The target is the PolC-type DNA polymerase III of Staphylococcus, and the sequence used may cover only one domain.

Target sequence: MIQDAFVALDFETANGKRTSICSVGMVKVIDSQITETFHTLVNPQDYFSQQNIKIHGIQPEDVENAPTFDYVFPYMMQFIADLPVVAHNAALI

Starting nanobody (both chains numbered sequentially, not by an antibody scheme): QVQLQESGGGLVQPGGSLRLSCAASGSISSFDNLGWYRQPPGKQREWVATIYSTGGKMYADSVKGRFAISRDNAKNTVYLQMNDLKPEDTAVYYCNAQKRVDQSWGQGTQVTVSS

Co-folded model of the target and the binder:
Amino acid sequence: MIQDAFVALDFETANGKRTSICSVGMVKVIDSQITETFHTLVNPQDYFSQQNIKIHGIQPEDVENAPTFDYVFPYMMQFIADLPVVAHNAALI
Amino acid sequence: QVQLQESGGGLVQPGGSLRLSCAASGSISSFDNLGWYRQPPGKQREWVATIYSTGGKMYADSVKGRFAISRDNAKNTVYLQMNDLKPEDTAVYYCNAQKRVDQSWGQGTQVTVSS
């Protein structure tokens, strides 16, 4: 049987806009075991809604100095490589 | 919560080099990422560099090619090698450690680049 390998991906957003990413989390799973993790806070360059803050606990001041998504994206692609991705917010892409 | 202490700052002439160290009070291997930020005089703190648990490294455009982030897990220390320093690199440099949404910050070390 082919080895079960994939990346689980989860974004948090600052507001209702799908582009307002304020954190990126990824885990690499091989044969049902987490082998690598990646997590970073991201400056969304956008406002925060109270509803979103209540969900994830990230405040504007936590990320106002963080790198923007364009810096993070290449490292996400490198982490994923050619593995299939399972995402909770797949509609963002 | 880990305590972080920066060292290695100082006064240097343009074109010079400095190496900053960030000593942690506990294991740095458990954090999602470690990084350096800086606050220039009269400006907001800005991101400089990040090293991820995967070993991946990111740099702000203004320092790419001149600065190098690294870490030594055995010594619980993060480093920032700064080469070809410019007056615009003058700032207080802060070490940062992230675990999910939680962050720990050092107290900062002053770097002054002046002729």

All structures and effects on binding here are a model's predictions, plausible guesses rather than measurements.

## Round 1

Arg100Asn/Gln103Pro, both in the binder's CDR3, ranks far lower than the starting design. In the original, Arg100 only grazes the target's His39 and Leu41, while Gln103 rests on target Leu41 and hydrogen-bonds to the backbone of target Asp62. The variant cannot be placed on the target with confidence. Proline cannot donate a hydrogen bond and restricts the backbone, which may matter here, but either replacement could be responsible.

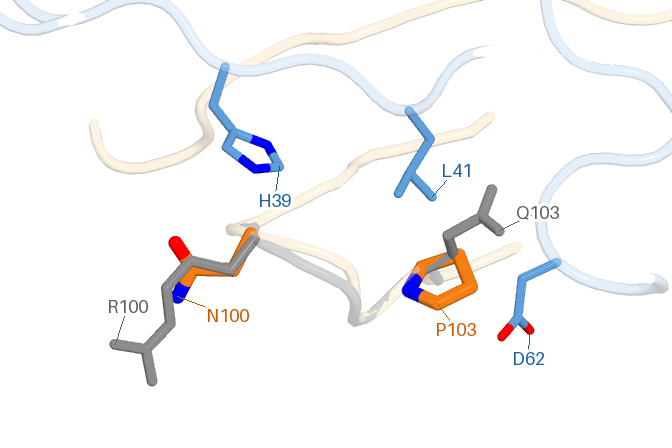
Gln103Pro and Arg100Asn overlaid on the earlier pose near target His39, Leu41 and Asp62, with old side chains in gray, new ones in orange and target residues in blue. Only one of the repeated predictions is pictured each time, with dashes for its possible hydrogen bonds; the text follows the consensus of the predictions, so the two can differ.

## Round 2

Met58Phe/Val101Tyr also ranks far lower, so the starting design remains the current lead. The binder's Met58, in CDR2, lies against a hydrophobic patch formed by the target's Pro67, Tyr71, Val72 and Tyr75. Its Val101, in CDR3, meets Ile58 in a target loop. With rigid aromatic rings at both positions, no reliable pose emerges, perhaps because one or both are too bulky.

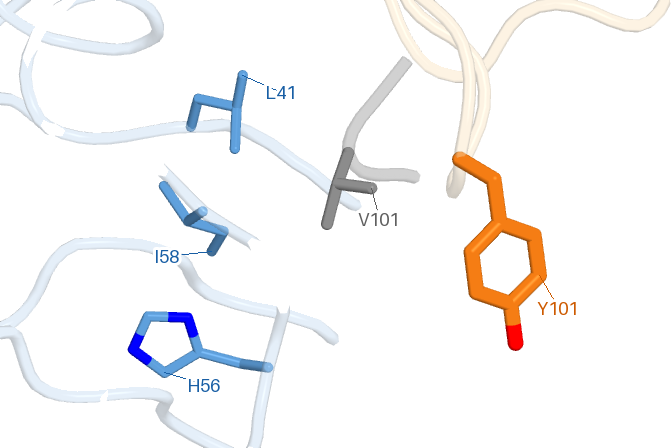
Val101Tyr superimposed on the earlier pose, with target Leu41, His56 and Ile58.

## Round 3

Arg100Phe alone ranks lower than the current lead. Where the arginine brushes target His39 and Leu41, the phenylalanine sits against target Thr40, Tyr71, Val72 and Tyr75, and the nanobody docks differently. The ring seems drawn to the hydrophobic patch that binder Met58 occupies in the lead. More contact for one residue need not make a better complex.

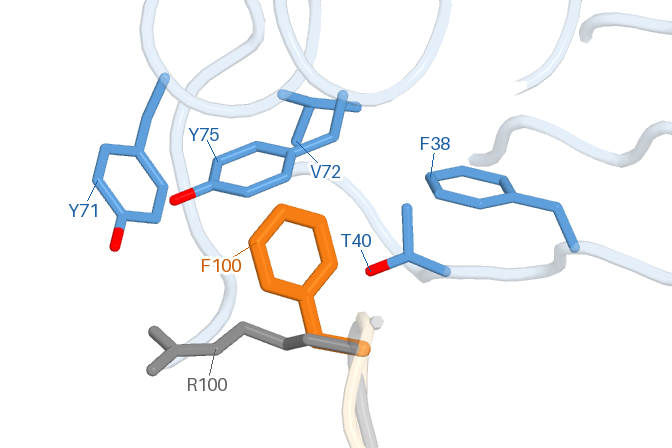
Arg100Phe with target Phe38, Thr40, Tyr71, Val72 and Tyr75, the old binder overlaid on the new pose.

## Round 4

With Asn33Pro in CDR1, the design ranks far lower. The binder's Asn33 hydrogen-bonds to the backbone of His39, in a target strand, whereas the proline variant has no dependable docking position. Proline removes the polar side chain and may also distort the loop facing this strand.

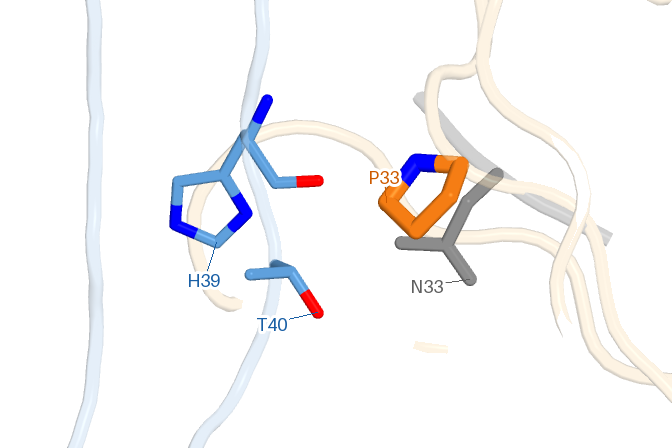
Asn33Pro beside target His39 and Thr40.

## Round 5

Asp32Leu/Thr54Tyr/Met58Tyr/Gln103Trp ranks lower, and its pose shifts. Binder Leu32 keeps the aspartate's contact with target His39 and adds Leu41. Binder position 54 leaves target Phe79 for Phe38, Thr40 and Tyr75. Meanwhile, binder Tyr58 only skims target Asn65, Ala66 and Tyr71 instead of covering the hydrophobic patch, and binder Trp103 gives up target Leu41 and the hydrogen bond to target Asp62.

The shift brings new contacts for the binder's Trp47, Tyr52 and Lys57. However, binder Asn33 loses its bond to target His39, and framework residues Tyr37 and Arg45 lose interactions with target Asn65. The larger side chains together appear to displace a well-fitted interface.

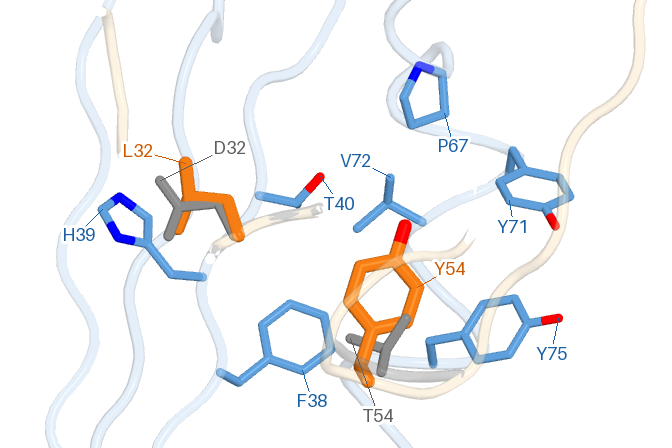
Thr54Tyr and Asp32Leu with target Phe38, His39, Thr40, Pro67, Tyr71, Val72 and Tyr75, the old binder overlaid on the new pose.

## Round 6

Asn33Lys/Gln98Leu ranks far lower than the current lead. The binder's Gln98, in CDR3, both leans on target Leu41 and hydrogen-bonds to its backbone, close to where binder Asn33 bonds to target His39. Leucine has no polar side-chain group, and lysine is much longer than asparagine. The variant's placement is uncertain, possibly because it fits this strand poorly at both positions.

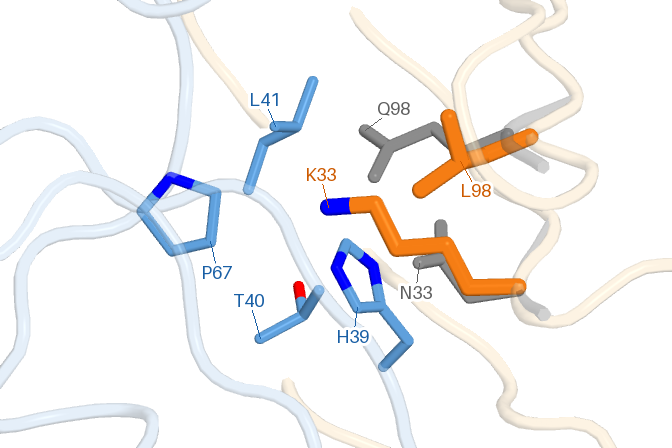
Asn33Lys and Gln98Leu superimposed on the earlier pose, near target His39, Thr40, Leu41 and Pro67.

## Round 7

The pair Asn33His/Tyr52Phe ranks far lower. In the lead, the binder's Tyr52, in CDR2, lies against target Phe38 and Thr40 and hydrogen-bonds to Thr40. Phenylalanine keeps the ring without the hydroxyl, while histidine puts a bulkier ring in place of the amide that bonds to target His39. No convincing pose results, and this round cannot separate the two effects.

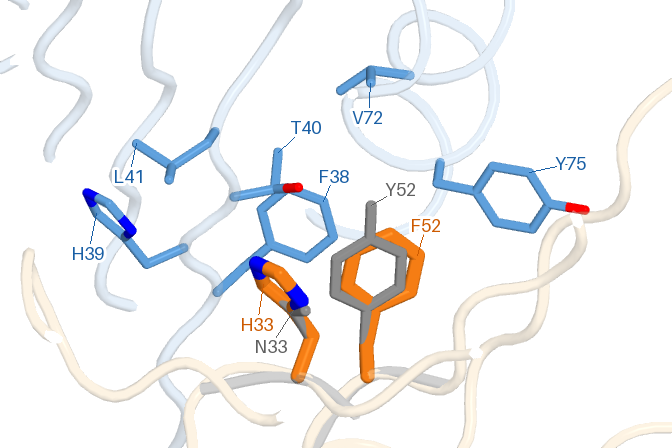
Tyr52Phe and Asn33His overlaid on the earlier pose, with target Phe38, His39, Thr40, Leu41, Val72 and Tyr75.

## Round 8

Ser53Ala/Met58Ala/Tyr59Phe/Gln98Arg ranks far lower as well. The alanines remove the hydroxyl of binder Ser53, which bonds to the backbone of target Thr37, and most of the side chain covering the hydrophobic patch. Binder Tyr59 has only a glancing contact with target Tyr71, and Arg98 brings a long, positive side chain to the position facing target Leu41. The variant finds no trustworthy pose, and no single replacement can be blamed.

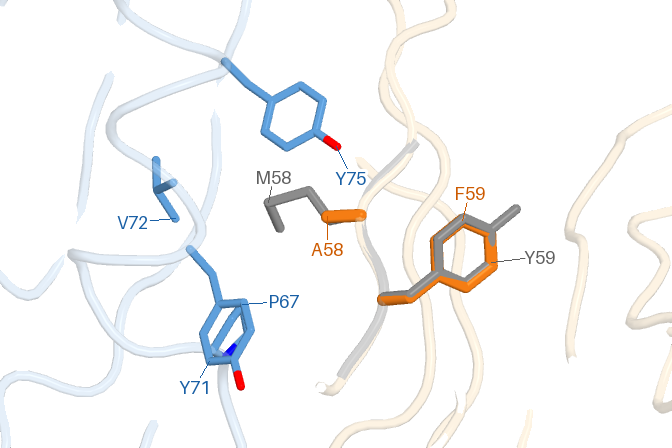
Met58Ala and Tyr59Phe superimposed on the earlier pose, beside target Pro67, Tyr71, Val72 and Tyr75.

## Round 9

On its own, Gln98Ile ranks far lower, and the starting design still leads. Isoleucine might seem a natural partner for the target's Leu41, but it cannot reproduce the glutamine's hydrogen bond to that residue's backbone, and the variant fails to dock confidently. Together with round 6, this suggests that hydrophobic contact is not enough at binder position 98.

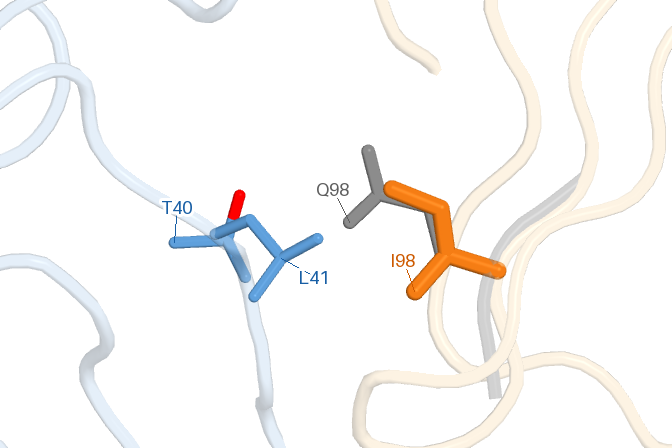
Gln98Ile overlaid on the earlier pose, next to target Thr40 and Leu41.

## Round 10

Asp32Pro/Asn33Lys ranks far lower. Both original binder residues meet target His39, Asp32 by packing and Asn33 through a hydrogen bond, and the variant has no well-defined pose. Proline may strain CDR1, and lysine may be too long for the space. Lys33 now appears in two much poorer designs, though never alone.

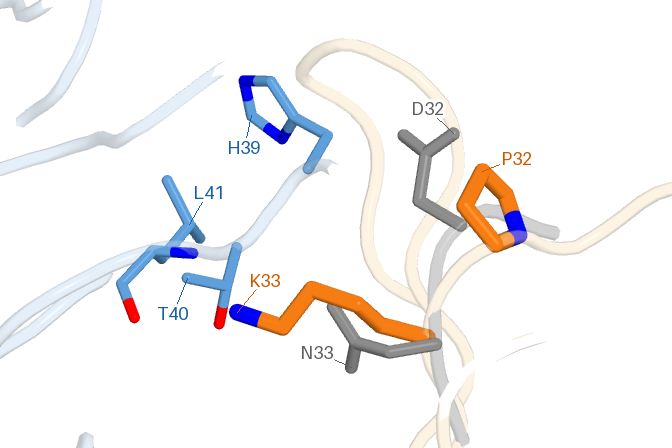
Asp32Pro and Asn33Lys superimposed on the earlier pose, with target His39, Thr40 and Leu41.

## Round 11

Ser53Asn/Lys57Glu, both in CDR2, ranks higher and becomes the current lead. Binder Asn53 only brushes target Thr37, where the serine hydrogen-bonded to the backbone. Binder Glu57 keeps the lysine's bond to target Tyr75, which uses the binder's backbone and so can survive a change of side chain. These contacts do not explain the gain. The charge reversal may contribute, but it is not tested separately.

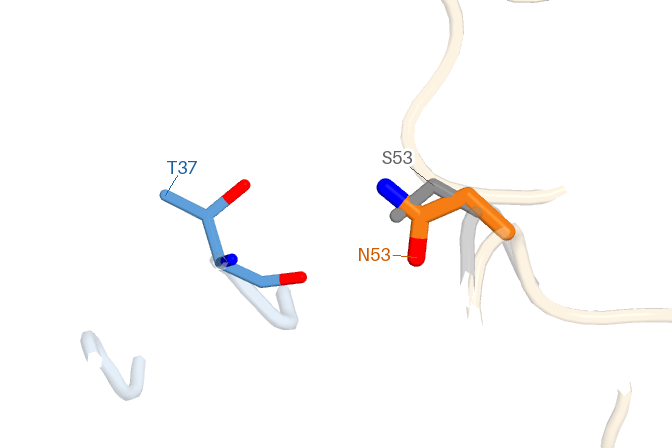
Ser53Asn beside target Thr37.

## Round 12

Tyr52Phe, made on the new lead, ranks far higher and is carried forward. The binder's ring loses its hydrogen bond to target Thr40, stays against Phe38 and Thr40, and now also reaches target Tyr75. Binder Asn33 picks up a hydrogen bond to Thr40. A plausible reading is that the ring settles better among the target's aromatic residues without its hydroxyl, while the asparagine takes over the polar partner.

The same replacement was part of round 7. That points to Asn33His as the trouble there, although the background has since changed at binder positions 53 and 57.

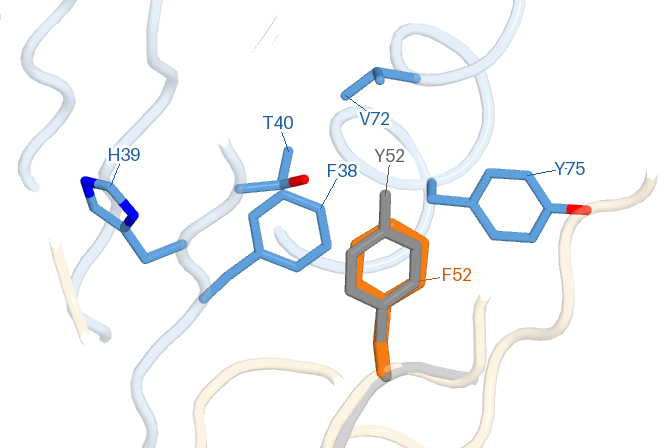
Tyr52Phe among target Phe38, His39, Thr40, Val72 and Tyr75.

## Round 13

Phe31Leu/Asn33Thr/Gly56Ala/Gln98Glu ranks higher, and all four replacements pass into the current lead. Binder position 31 makes no steady target contact before or after. Binder Thr33 trades the asparagine's hydrogen bonds to target His39 and Thr40 for packing against Thr40, which suggests that compact size matters more here than those bonds. Binder Ala56 adds a methyl group that rests on target Tyr75, which the glycine hardly reached.

Binder Glu98, nearly the same shape as glutamine, preserves both the packing and the backbone hydrogen bond with target Leu41. In the framework, Asp61 gains a bond from its backbone to target Tyr71, as also seen in the starting design. The credit belongs to the set as a whole.

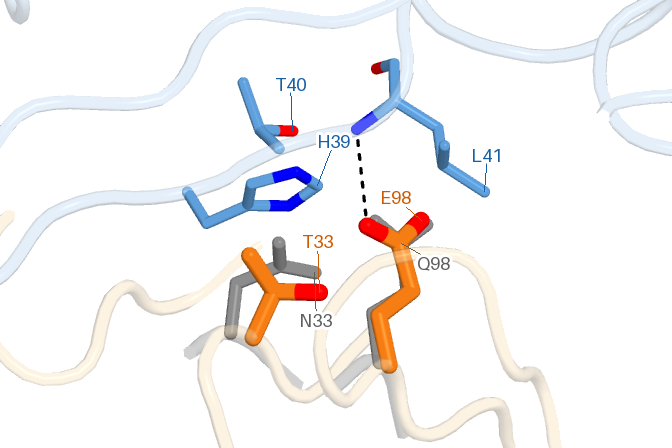
Gln98Glu and Asn33Thr with target His39, Thr40 and Leu41.

## Round 14

Met58Leu/Arg100Met ranks far lower than the current lead. Binder Leu58 touches only target Tyr71, losing Pro67, Val72 and Tyr75. Binder Arg100, whose backbone by now hydrogen-bonds to target His39, becomes a methionine that merely packs against it. Either loss could count. Still, phenylalanine, tyrosine, alanine and leucine at position 58 all occur in poorer designs, consistent with the patch suiting methionine's long, flexible chain.

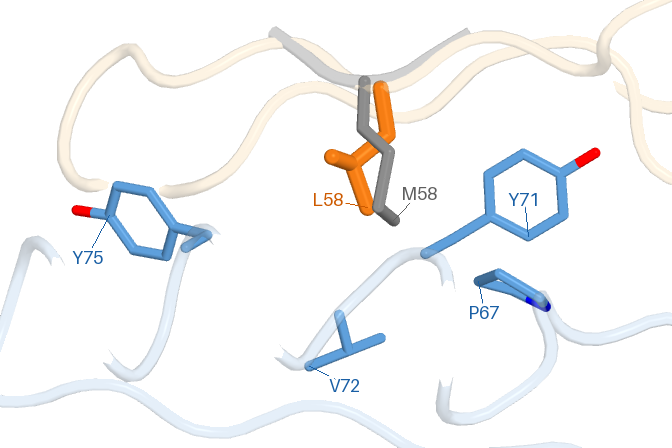
Met58Leu with target Pro67, Tyr71, Val72 and Tyr75.

## Round 15

The single replacement Glu98Pro ranks far lower. The binder's glutamate packs and hydrogen-bonds with target Leu41, whereas the proline variant cannot be positioned reliably. Proline lacks the reach and the polar tip, and it may also disturb the backbone at the start of CDR3.

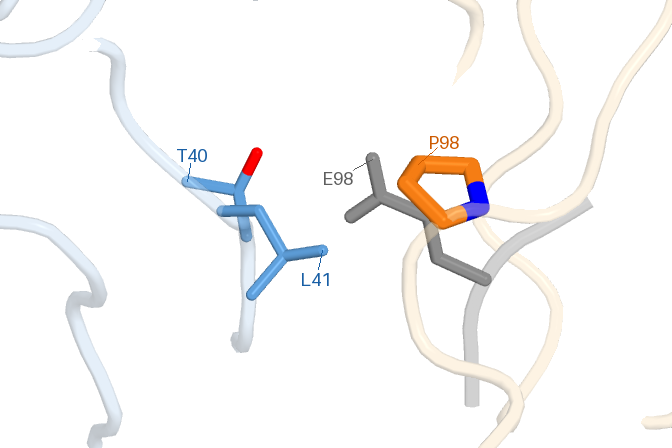
Glu98Pro overlaid on the earlier pose, near target Thr40 and Leu41.

## Round 16

Asp32Glu ranks far lower, although it adds just one methylene group. The binder's glutamate still lies against target His39, and the changes show up elsewhere. Binder Thr33 gains a hydrogen bond to the His39 backbone but loses its packing with target Thr40. Binder Asp61 loses its packing and its backbone bond with target Tyr71. The extra length may nudge the nanobody enough to loosen a distant part of the interface.

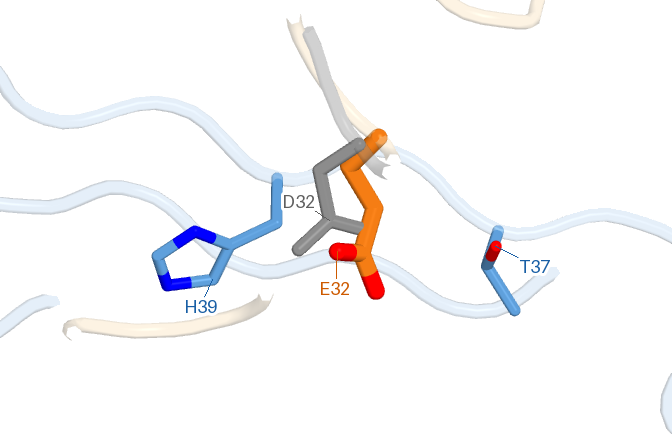
Asp32Glu beside target Thr37 and His39.

## Round 17

With Gln103Lys, the design ranks far lower. Locally the binder's lysine looks sound, keeping the contact with target Leu41 and the bond to the backbone of target Asp62, and adding packing against Asp62. However, binder Glu98 loses both its packing and its hydrogen bond with Leu41. The new positive charge may pull the glutamate away, which would fit the other signs that position 98 is important.

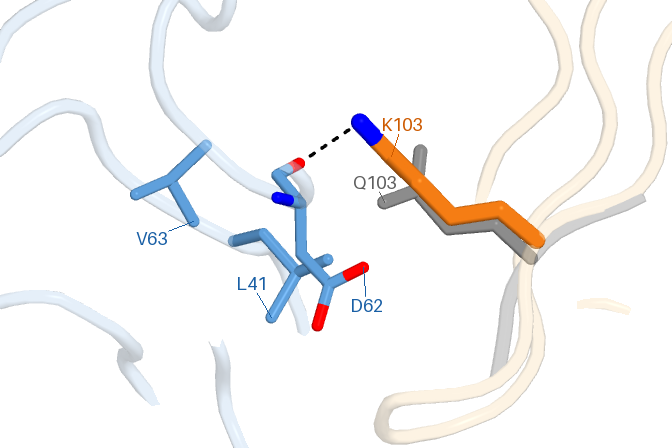
Gln103Lys with target Leu41, Asp62 and Val63.

## Round 18

Asn53Asp/Arg100Lys ranks far lower, leaving the lead unchanged. In the lead, binder Asn53 now hydrogen-bonds to both the backbone and the side chain of target Thr37, and the backbone of binder Arg100 bonds to target His39. Neither new residue keeps a steady target contact, and binder Asp61 loses its backbone bond to target Tyr71. Aspartate lacks asparagine's hydrogen-bond donor, which may explain the loss at Thr37, but the two effects cannot be separated.

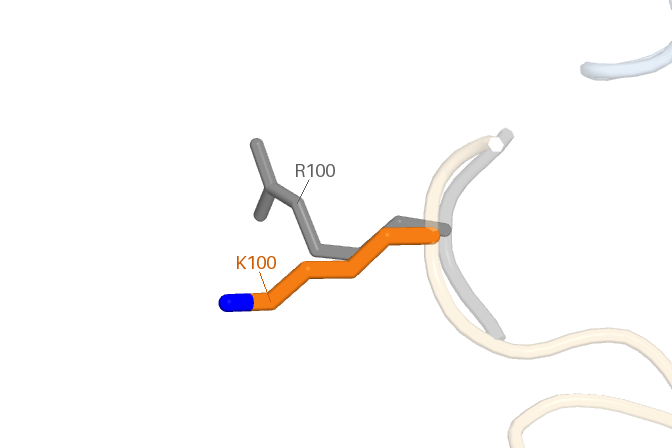
Arg100Lys, with the old binder overlaid on the new pose and no target residue near enough to be drawn.

## The final design

The best design is the lead from round 13. It ranks far higher than the start, has a confidently predicted interface, and carries Phe31Leu/Asn33Thr/Tyr52Phe/Ser53Asn/Gly56Ala/Lys57Glu/Gln98Glu.

Final sequence: QVQLQESGGGLVQPGGSLRLSCAASGSISSLDTLGWYRQPPGKQREWVATIFNTGAEMYADSVKGRFAISRDNAKNTVYLQMNDLKPEDTAVYYCNAEKRVDQSWGQGTQVTVSS

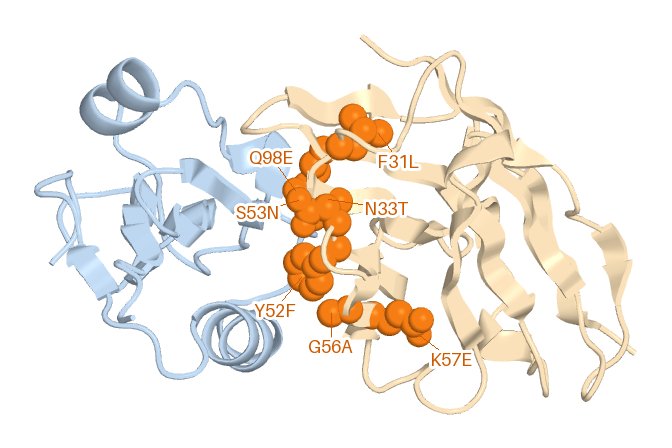
The whole final complex, with the target in pale blue, the binder in pale orange and side chains that differ from the start as orange spheres.

## What this target wants from a binder

On the target's hydrophobic surface around Phe38, Pro67, Tyr71, Val72 and Tyr75, the predictions favor closely fitted nonpolar side chains. Phenylalanine at binder position 52 is the clearest single gain. Met58 appears worth keeping, and a small alanine at 56 is part of a higher-ranking set.

Along the target strand from Thr37 to Leu41, the predictions favor compact or polar binder residues: aspartate at 32, threonine or asparagine at 33, asparagine or serine at 53, and glutamate or glutamine at 98, where the hydrogen bond to the Leu41 backbone seems important. Arg100 and Gln103 are best retained, since every variant replacing either ranks lower. The binder's framework also takes part, with Tyr37 and Arg45 at target Asn65, and Trp47 and Asp61 at target Tyr71.

The predictions disfavor proline at the contact positions tried, long or bulky residues at binder position 33, nonpolar residues at 98, and added aromatic bulk that moves the pose. Even modest replacements such as Asp32Glu and Gln103Lys can keep their own contacts while costing others, so each is best judged across the whole interface.